# A nanobody against 6-carboxy-5,6,7,8-tetrahydropterin synthase

The target was 6-carboxy-5,6,7,8-tetrahydropterin synthase: MKLGTIHYIDCAHFLPGHPKCGQMHGHTYKVEVVVEGENKDGMVIDFADMKRAVETILQEYDHKSLNDYLDYPSVENICELLQTRLKETLSFPFTVRVWEGDGKWAEL

The starting nanobody, numbered sequentially along its chain, was: EVQLVESGGGLVQAGGSLGLSCSASGLIVRLNSMGWYRQAPGKQREFVARITRKGRTNYADTVKGRFTISRDNAKNTVYLQMNSLKPEDTAVYYCSSITRNFELYWGQGTLVTVSS

The two are predicted to dock like this:
């Protein structure tokens, strides 16, 4: 059984040395988290607990410059960071997908 | 080999204070993010505090104003000062690190018991 939650954070970033993305600019990132587990007594995980675990991690980055946390905040590295951070609070197997705008995403 | 070793846990009365230490080897505290998590019996592990390599700190709402994370880069050690302790702070406290290569390391934990 898979359960998913969707979250949004607003971040600024720049890619140091990149010819087009080298200046500070902003994105709304959509973050999809999908846990996988067994349905026990009508529940895999309480959605309130899942949302709390994810939002506790994501709120650190909301309205922040990602360059304060990553040397090169590409969507790939943002996805790696968030996946690693979510391992600190989620005990279920999970995937995370990070969207940069509507058409570009990375998933782990 | 990376090792994170917590110390300083024990029994303390409600309203008291306790200081935890996390000694690191195989990684450099100044160059990595360091954090404290806790797990009470029968509950999920929860975030307590984090310090980034640039020195930015972040705390769970449940501990803000009572707990302070700090580091001593010369001793390669991270600290958690816990003041105004409550019985609900009873848990095993874990030190963690996320490296620049997105590697997650955990200590083995230290038990803190807060009696009423």
């Amino acid at each position: 059984m898979k359960l998913g939650t969707i979250h949004y954070i607003d971040c600024a970033h720049f890619l140091p040395g990149h010819p087009k993305c080298g200046q500070m600019h902003g994105h709304t990132y959509k973050v999809e988290v999908v846990v996988e587990g067994e349905n026990k007594d009508g529940m895999v995980i309480d959605f309130a607990d899942m949302k709390r675990a994810v939002e506790t991690i994501l709120q650190e980055y909301d309205h922040k410059s990602l360059n304060d946390y990553l040397d090169y905040p590409s969507v790939e590295n943002i996805c790696e960071l968030l996946q690693t951070r979510l391992k600190e609070t989620l005990s279920f197997p999970f995937t995370v997908r990070v969207w940069e705008g509507d058409g570009k995403w990375a998933e782990l | 080999e990376v090792q994170l070793v917590e110390s300083g846990g024990g029994l303390v009365q409600a309203g008291g204070s306790l200081g935890l230490s996390c000694s690191a080897s195989g990684l450099i505290v100044r160059l990595n993010s360091m954090g404290w998590y806790r797990q009470a019996p029968g509950k999920q592990r929860e975030f307590v505090a984090r310090i980034t390599r640039k020195g930015r700190t972040n705390y769970a709402d449940t501990v803000k104003g009572r707990f302070t994370i700090s580091r001593d880069n010369a001793k390669n050690t991270v600290y958690l000062q816990m003041n105004s302790l409550k019985p609900e702070d009873t848990a095993v406290y874990y030190c963690s690190s996320i490296t620049r290569n997105f590697e997650l390391y955990w200590g083995q934990g230290t038990l803190v018991t807060v009696s009423s």

Every structure and effect described here was predicted by computation rather than measured.

## CDR2 and CDR3

N58K/S96N, compared with the starting design, produced far looser predicted binding. The binder's Asn58 in CDR2 had rested against target Glu60, and its Ser96 in CDR3 had hydrogen-bonded to target Glu88. Lysine might seem a natural partner for glutamate, but this design had no reliable placement on the target, and neither edit could be blamed individually.

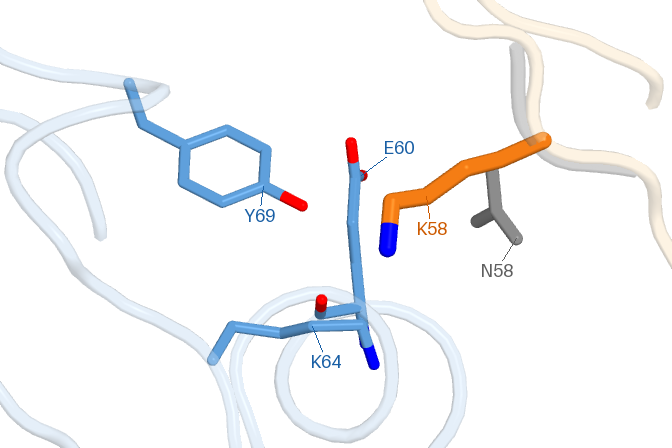
N58K laid onto the earlier pose near target Glu60, Lys64 and Tyr69, with the old side chain gray, the new one orange and target residues blue. In every panel, a dashed line is a polar contact in that particular model; some don't hold up in repeat predictions, and the text doesn't count them.

With K54G/R100K in place, predicted binding fell sharply, and the binder's position became uncertain. Lys54 in CDR2 had hydrogen-bonded to the backbone of target Asn67 and lain against Asp68, whereas Arg100 in CDR3 only grazed target Asp71. Glycine removes a side chain and loosens the backbone, making K54G a plausible but unproven cause.

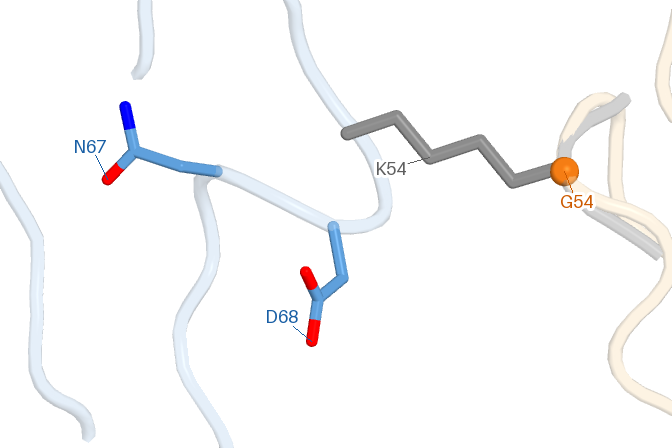
K54G laid onto the earlier pose, with target Asn67 and Asp68.

R50D/R100Y rendered the binder much less sticky in the prediction, with no dependable pose. Arg50 in CDR2 had formed a salt bridge with target Glu60 while lying against the like-charged Arg85. Aspartate might have relieved that repulsion, but it was shorter and could have repelled Glu60 instead. Tyrosine at 100 also removed a positive charge near target Asp71.

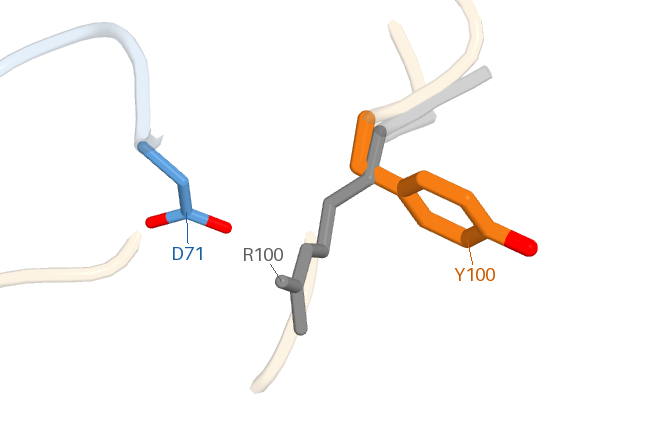
R100Y laid onto the earlier pose, with target Asp71.

## The target's helical face and its margins

L104F seemed to hurt predicted binding badly. The binder's Leu104 in CDR3 had fitted against target Lys87 and Glu88, whose side chains offer nonpolar stems beneath their charged tips. Phenylalanine kept the hydrophobic character, yet no convincing complex emerged, suggesting that a larger, rigid ring did not fit there.

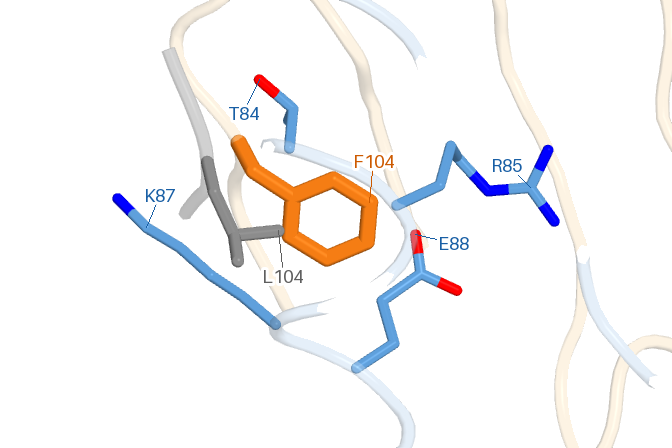
L104F with target Thr84, Arg85, Lys87 and Glu88.

Taken together, T52V/R100F appeared to strongly disfavor binding, and the model settled on no clear pose. Thr52 in CDR2 had touched target Tyr69. Valine has nearly the same shape but lacks the hydroxyl, while phenylalanine at 100 again removed the charge near target Asp71. Either change could have mattered.

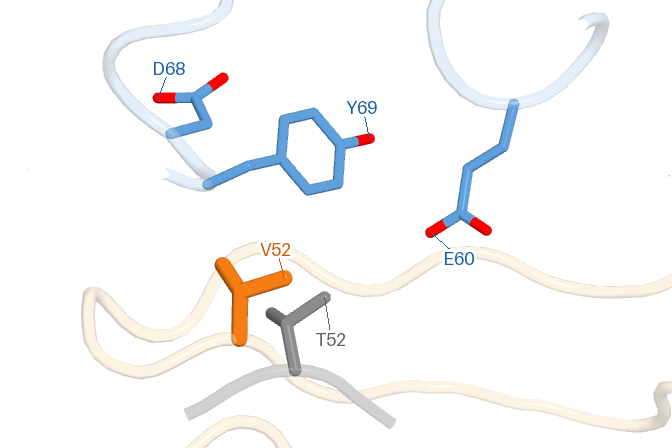
T52V with target Glu60, Asp68 and Tyr69.

The binder bearing F102K was predicted to engage the target far less tightly than the best design so far. Phe102 in CDR3 had nestled among target Leu70, Asn77, Glu80 and Leu81; with lysine, no trustworthy pose remained. The two leucines probably called for a broad nonpolar partner, which a flexible, charged chain could not supply.

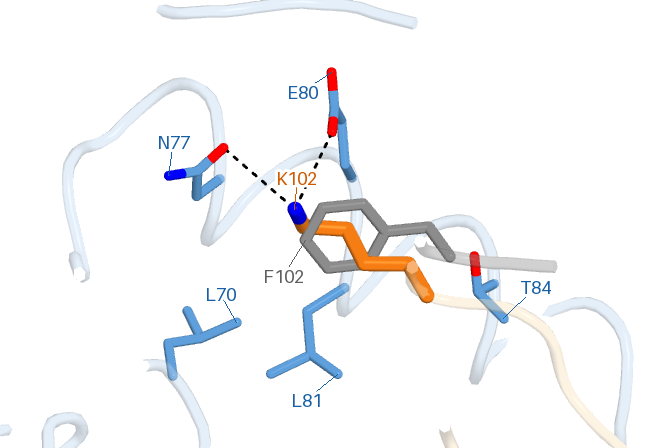
F102K with target Leu70, Asn77, Glu80, Leu81 and Thr84.

E103D, compared with the best design so far, produced about equivalent predicted binding. Although position 103 lay between two contacting residues of CDR3, neither glutamate nor aspartate there touched the target consistently, so shortening the acid apparently mattered little. The edit was not kept, and the starting design remained the reference.

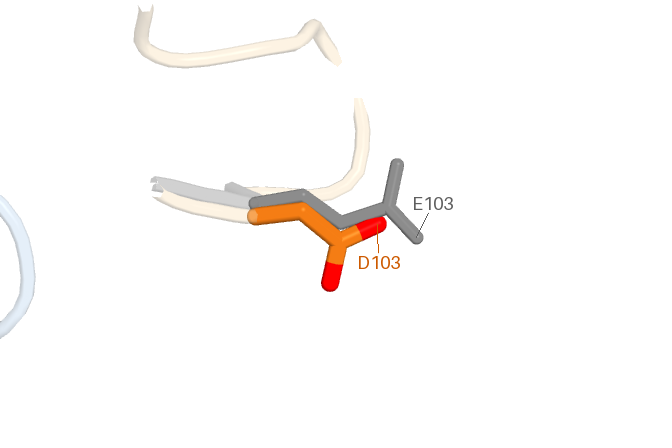
E103D, with no target residue close enough to be drawn.

## Around target Tyr69, Glu60 and Arg85

With T52S in place, predicted binding rose, and this became the best design so far. Like threonine, serine at binder position 52 lay against target Tyr69, so the contacts did not explain the gain. Shedding a methyl group while keeping the hydroxyl may have let CDR2 sit more comfortably.

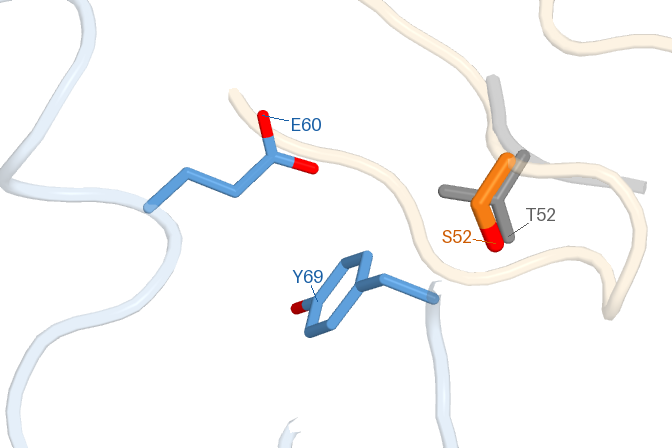
T52S with target Glu60 and Tyr69.

R50Y/S52F rendered the binder far less sticky in the prediction. Tyr50 still lay against target Arg85 but lost arginine's salt bridge to Glu60, while Phe52 spread across target Glu60, Tyr69 and Arg85. The binder's Arg56 gained contact with target Lys64 and a hydrogen bond to Tyr69, but its Asn58 parted from Glu60. The two rings may have crowded a polar region; their extra contacts did not amount to a better design.

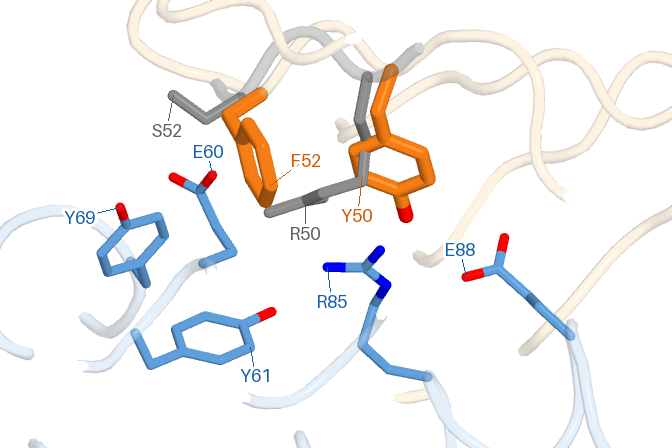
R50Y/S52F with target Glu60, Tyr61, Tyr69, Arg85 and Glu88.

N32D seemed to help predicted binding and was carried forward alongside T52S. Asn32 in CDR1 had made no consistent contact, and aspartate only brushed target Tyr69. Meanwhile, the hydrogen bond from the binder's Ser96 to target Glu88 disappeared, suggesting that it was dispensable. These contacts did not account for the improvement, which may have come indirectly from the new charge.

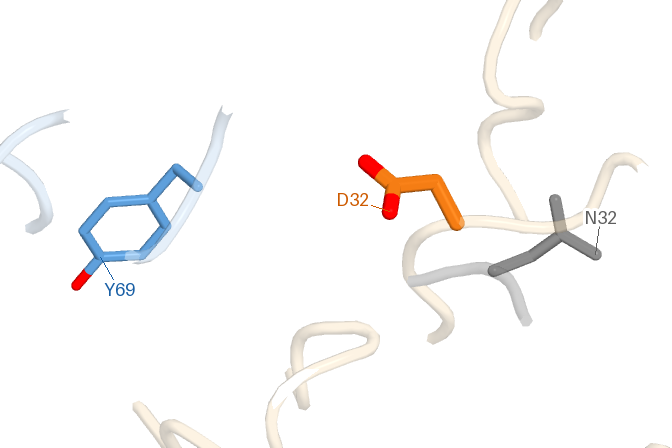
N32D with target Tyr69.

As a pair, R50E/I98V appeared to strongly disfavor binding, leaving the modelled pose unresolved. The binder's Arg50 still lay against target Arg85, although its bridge to Glu60 was by then absent. Glutamate offered Arg85 an opposite charge but also brought an acid near target Glu60 and Glu88. Valine shortened Ile98 in CDR3, which had rested on target Thr84 and Arg85. The two effects could not be separated.

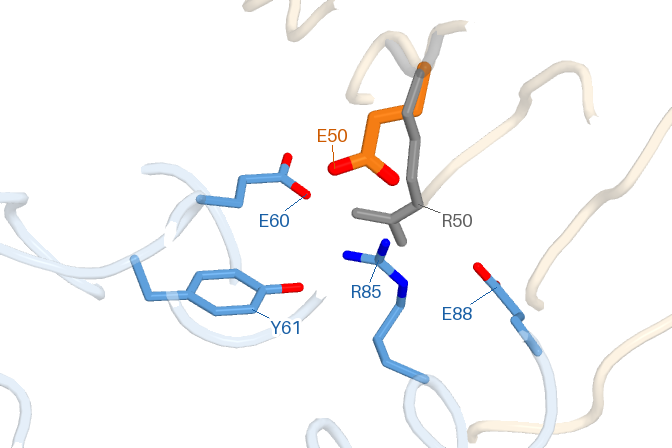
R50E laid onto the earlier pose, with target Glu60, Tyr61, Arg85 and Glu88.

The binder bearing R50K/R100K was predicted to engage the target much less tightly than the best design so far. Lys50 stayed against target Arg85 and formed a salt bridge with Glu60, and Lys100 turned a glancing contact with target Asp71 into another salt bridge. These favorable-looking contacts did not explain the loss. Arginine's flat, hydrogen-bonding head may have mattered at one or both positions in a way that charge alone could not replace.

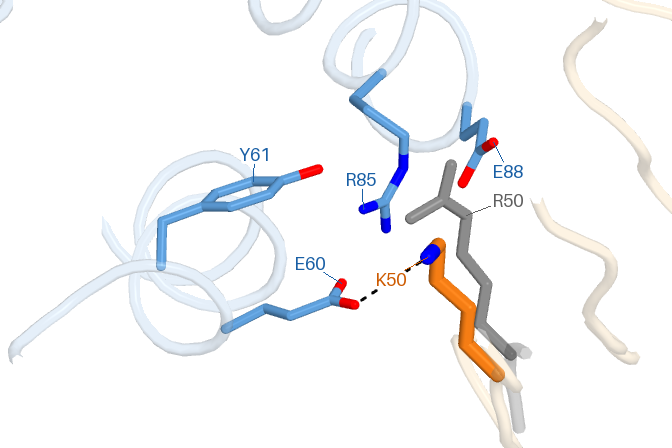
R50K with target Glu60, Tyr61, Arg85 and Glu88.

N58A, compared with the best design so far, produced looser predicted binding. Alanine at this CDR2 position still touched target Glu60, as asparagine had. The amide may have offered the glutamate a closer fit or a more polar neighbor than a methyl group could, and Asn58 was retained.

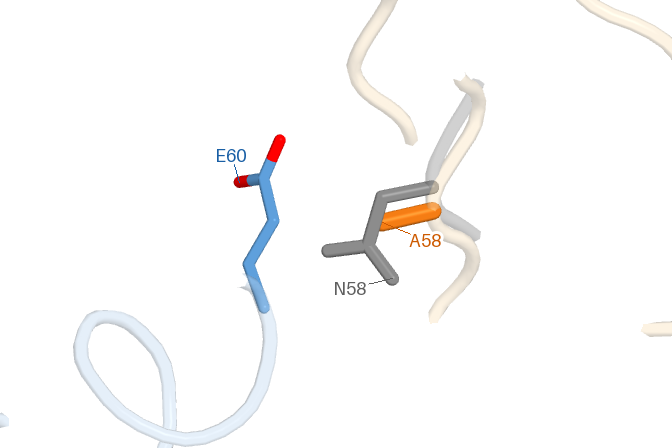
N58A with target Glu60.

## CDR1 and the neighboring loops

With I28S/L31I in place, predicted binding rose, and both edits joined the best design so far. Neither CDR1 position made lasting contact with the target before or after, but the binder's Arg30, lying between them, gained a salt bridge to target Asp71. The pair may have reshaped the loop so as to present that arginine, although neither edit was tested alone.

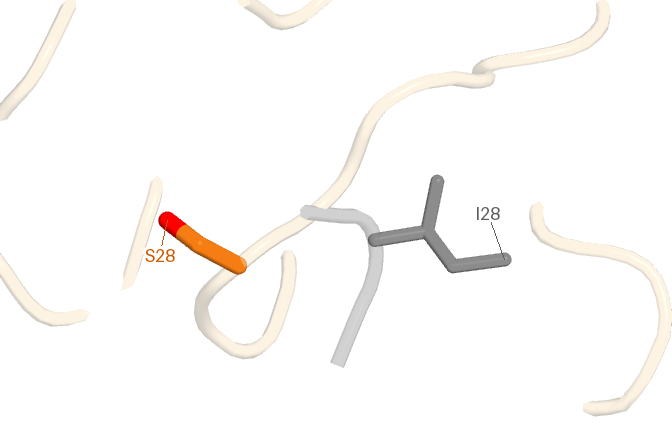
I28S with the old binder laid onto the new pose and no target residue close enough to be drawn.

I98L rendered the binder less sticky in the prediction. Leucine lay against target Thr84 and Arg85 just as isoleucine had, but the binder's Leu104 lost contact with target Lys87. Moving the side chain's branch point may have disturbed the way these CDR3 residues fitted together along the helix.

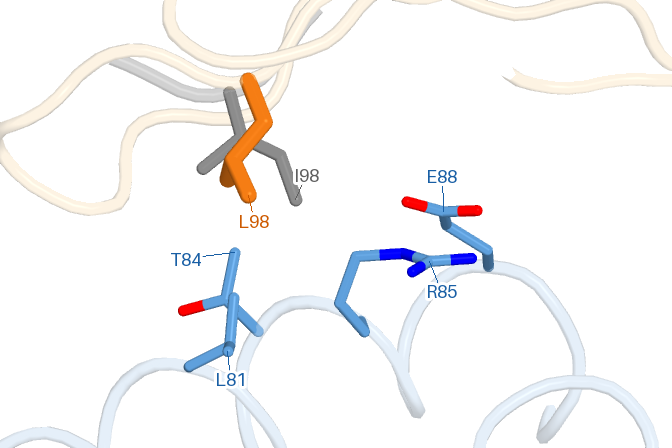
I98L with target Leu81, Thr84, Arg85 and Glu88.

K54T/F102K seemed to hurt predicted binding severely. The binder's Lys102 formed a salt bridge with target Glu80 and kept a backbone hydrogen bond to Thr84, but gave up phenylalanine's contacts with Leu70, Asn77 and Leu81. Thr54 stayed against target Asp68 and hydrogen-bonded to it instead of to the Asn67 backbone.

Elsewhere in the binder, Arg53 took up a bond to that backbone, Arg50 regained its bridge to target Glu60, and Arg56 no longer lay against target Tyr69. Given the earlier result for F102K alone, the lost nonpolar packing probably outweighed the new polar bonds, though K54T may have contributed.

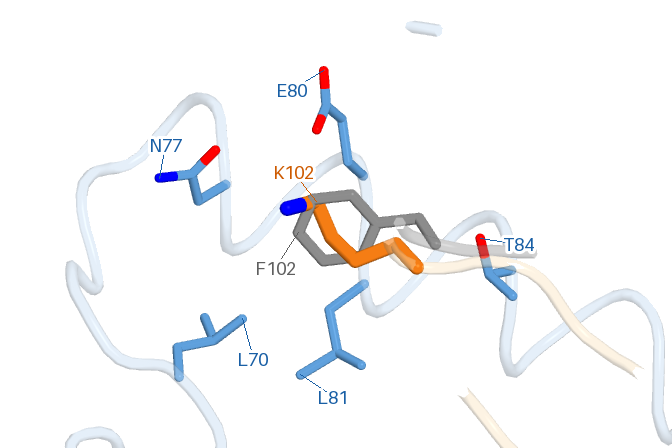
F102K with target Leu70, Asn77, Glu80, Leu81 and Thr84.

## The interface as a whole

The best design overall carried I28S/L31I/N32D/T52S. It was predicted to bind far better than the starting nanobody, and its interface was modelled with confidence.

Its sequence was: EVQLVESGGGLVQAGGSLGLSCSASGLSVRIDSMGWYRQAPGKQREFVARISRKGRTNYADTVKGRFTISRDNAKNTVYLQMNSLKPEDTAVYYCSSITRNFELYWGQGTLVTVSS

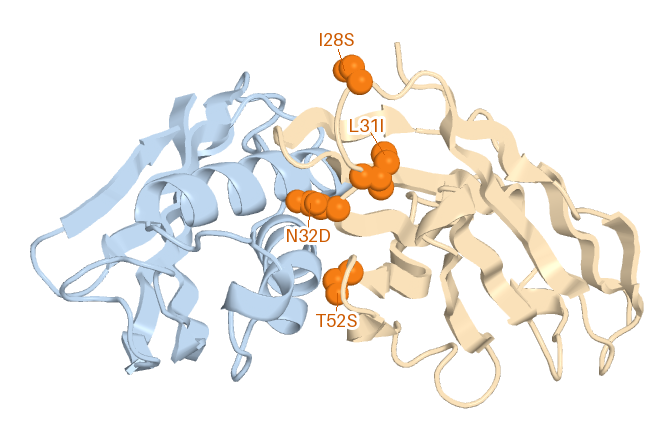
The final complex, with the target pale blue, the binder pale orange and the side chains that differ from the start as orange spheres.

Against the target's helical face, the predictions favored nonpolar CDR3 side chains of particular shapes: Phe102 against target Leu70 and Leu81, Ile98 against Thr84 and Arg85, and Leu104 against Lys87 and Glu88. Framework residues, none of them varied, completed this surface. The binder's Tyr37, Arg45 and Trp106 gathered around target Glu88, and its Phe47 rested on Thr56.

Toward the target's acidic residues, the predictions favored basic and polar partners. In the final model, the binder's Arg30 paired with target Asp71, Arg56 with Asp68, and Arg50 with Glu88 despite the nearby Arg85. Its Lys54 bonded to the backbone of target Asn67, and its Asn58 met Glu60. Small, polar Ser52 lay against target Tyr69 and hydrogen-bonded to the Asp68 backbone. The CDR1 edits were favored despite making little direct contact.

The predictions argued against lysine at binder position 102, phenylalanine at 104, leucine at 98 and alanine at 58. They also favored keeping Arg50, Lys54 and Arg100, though these were only ever changed in paired edits. Above all, they favored preserving the shape of the existing contacts, since added salt bridges did not reliably make a better design.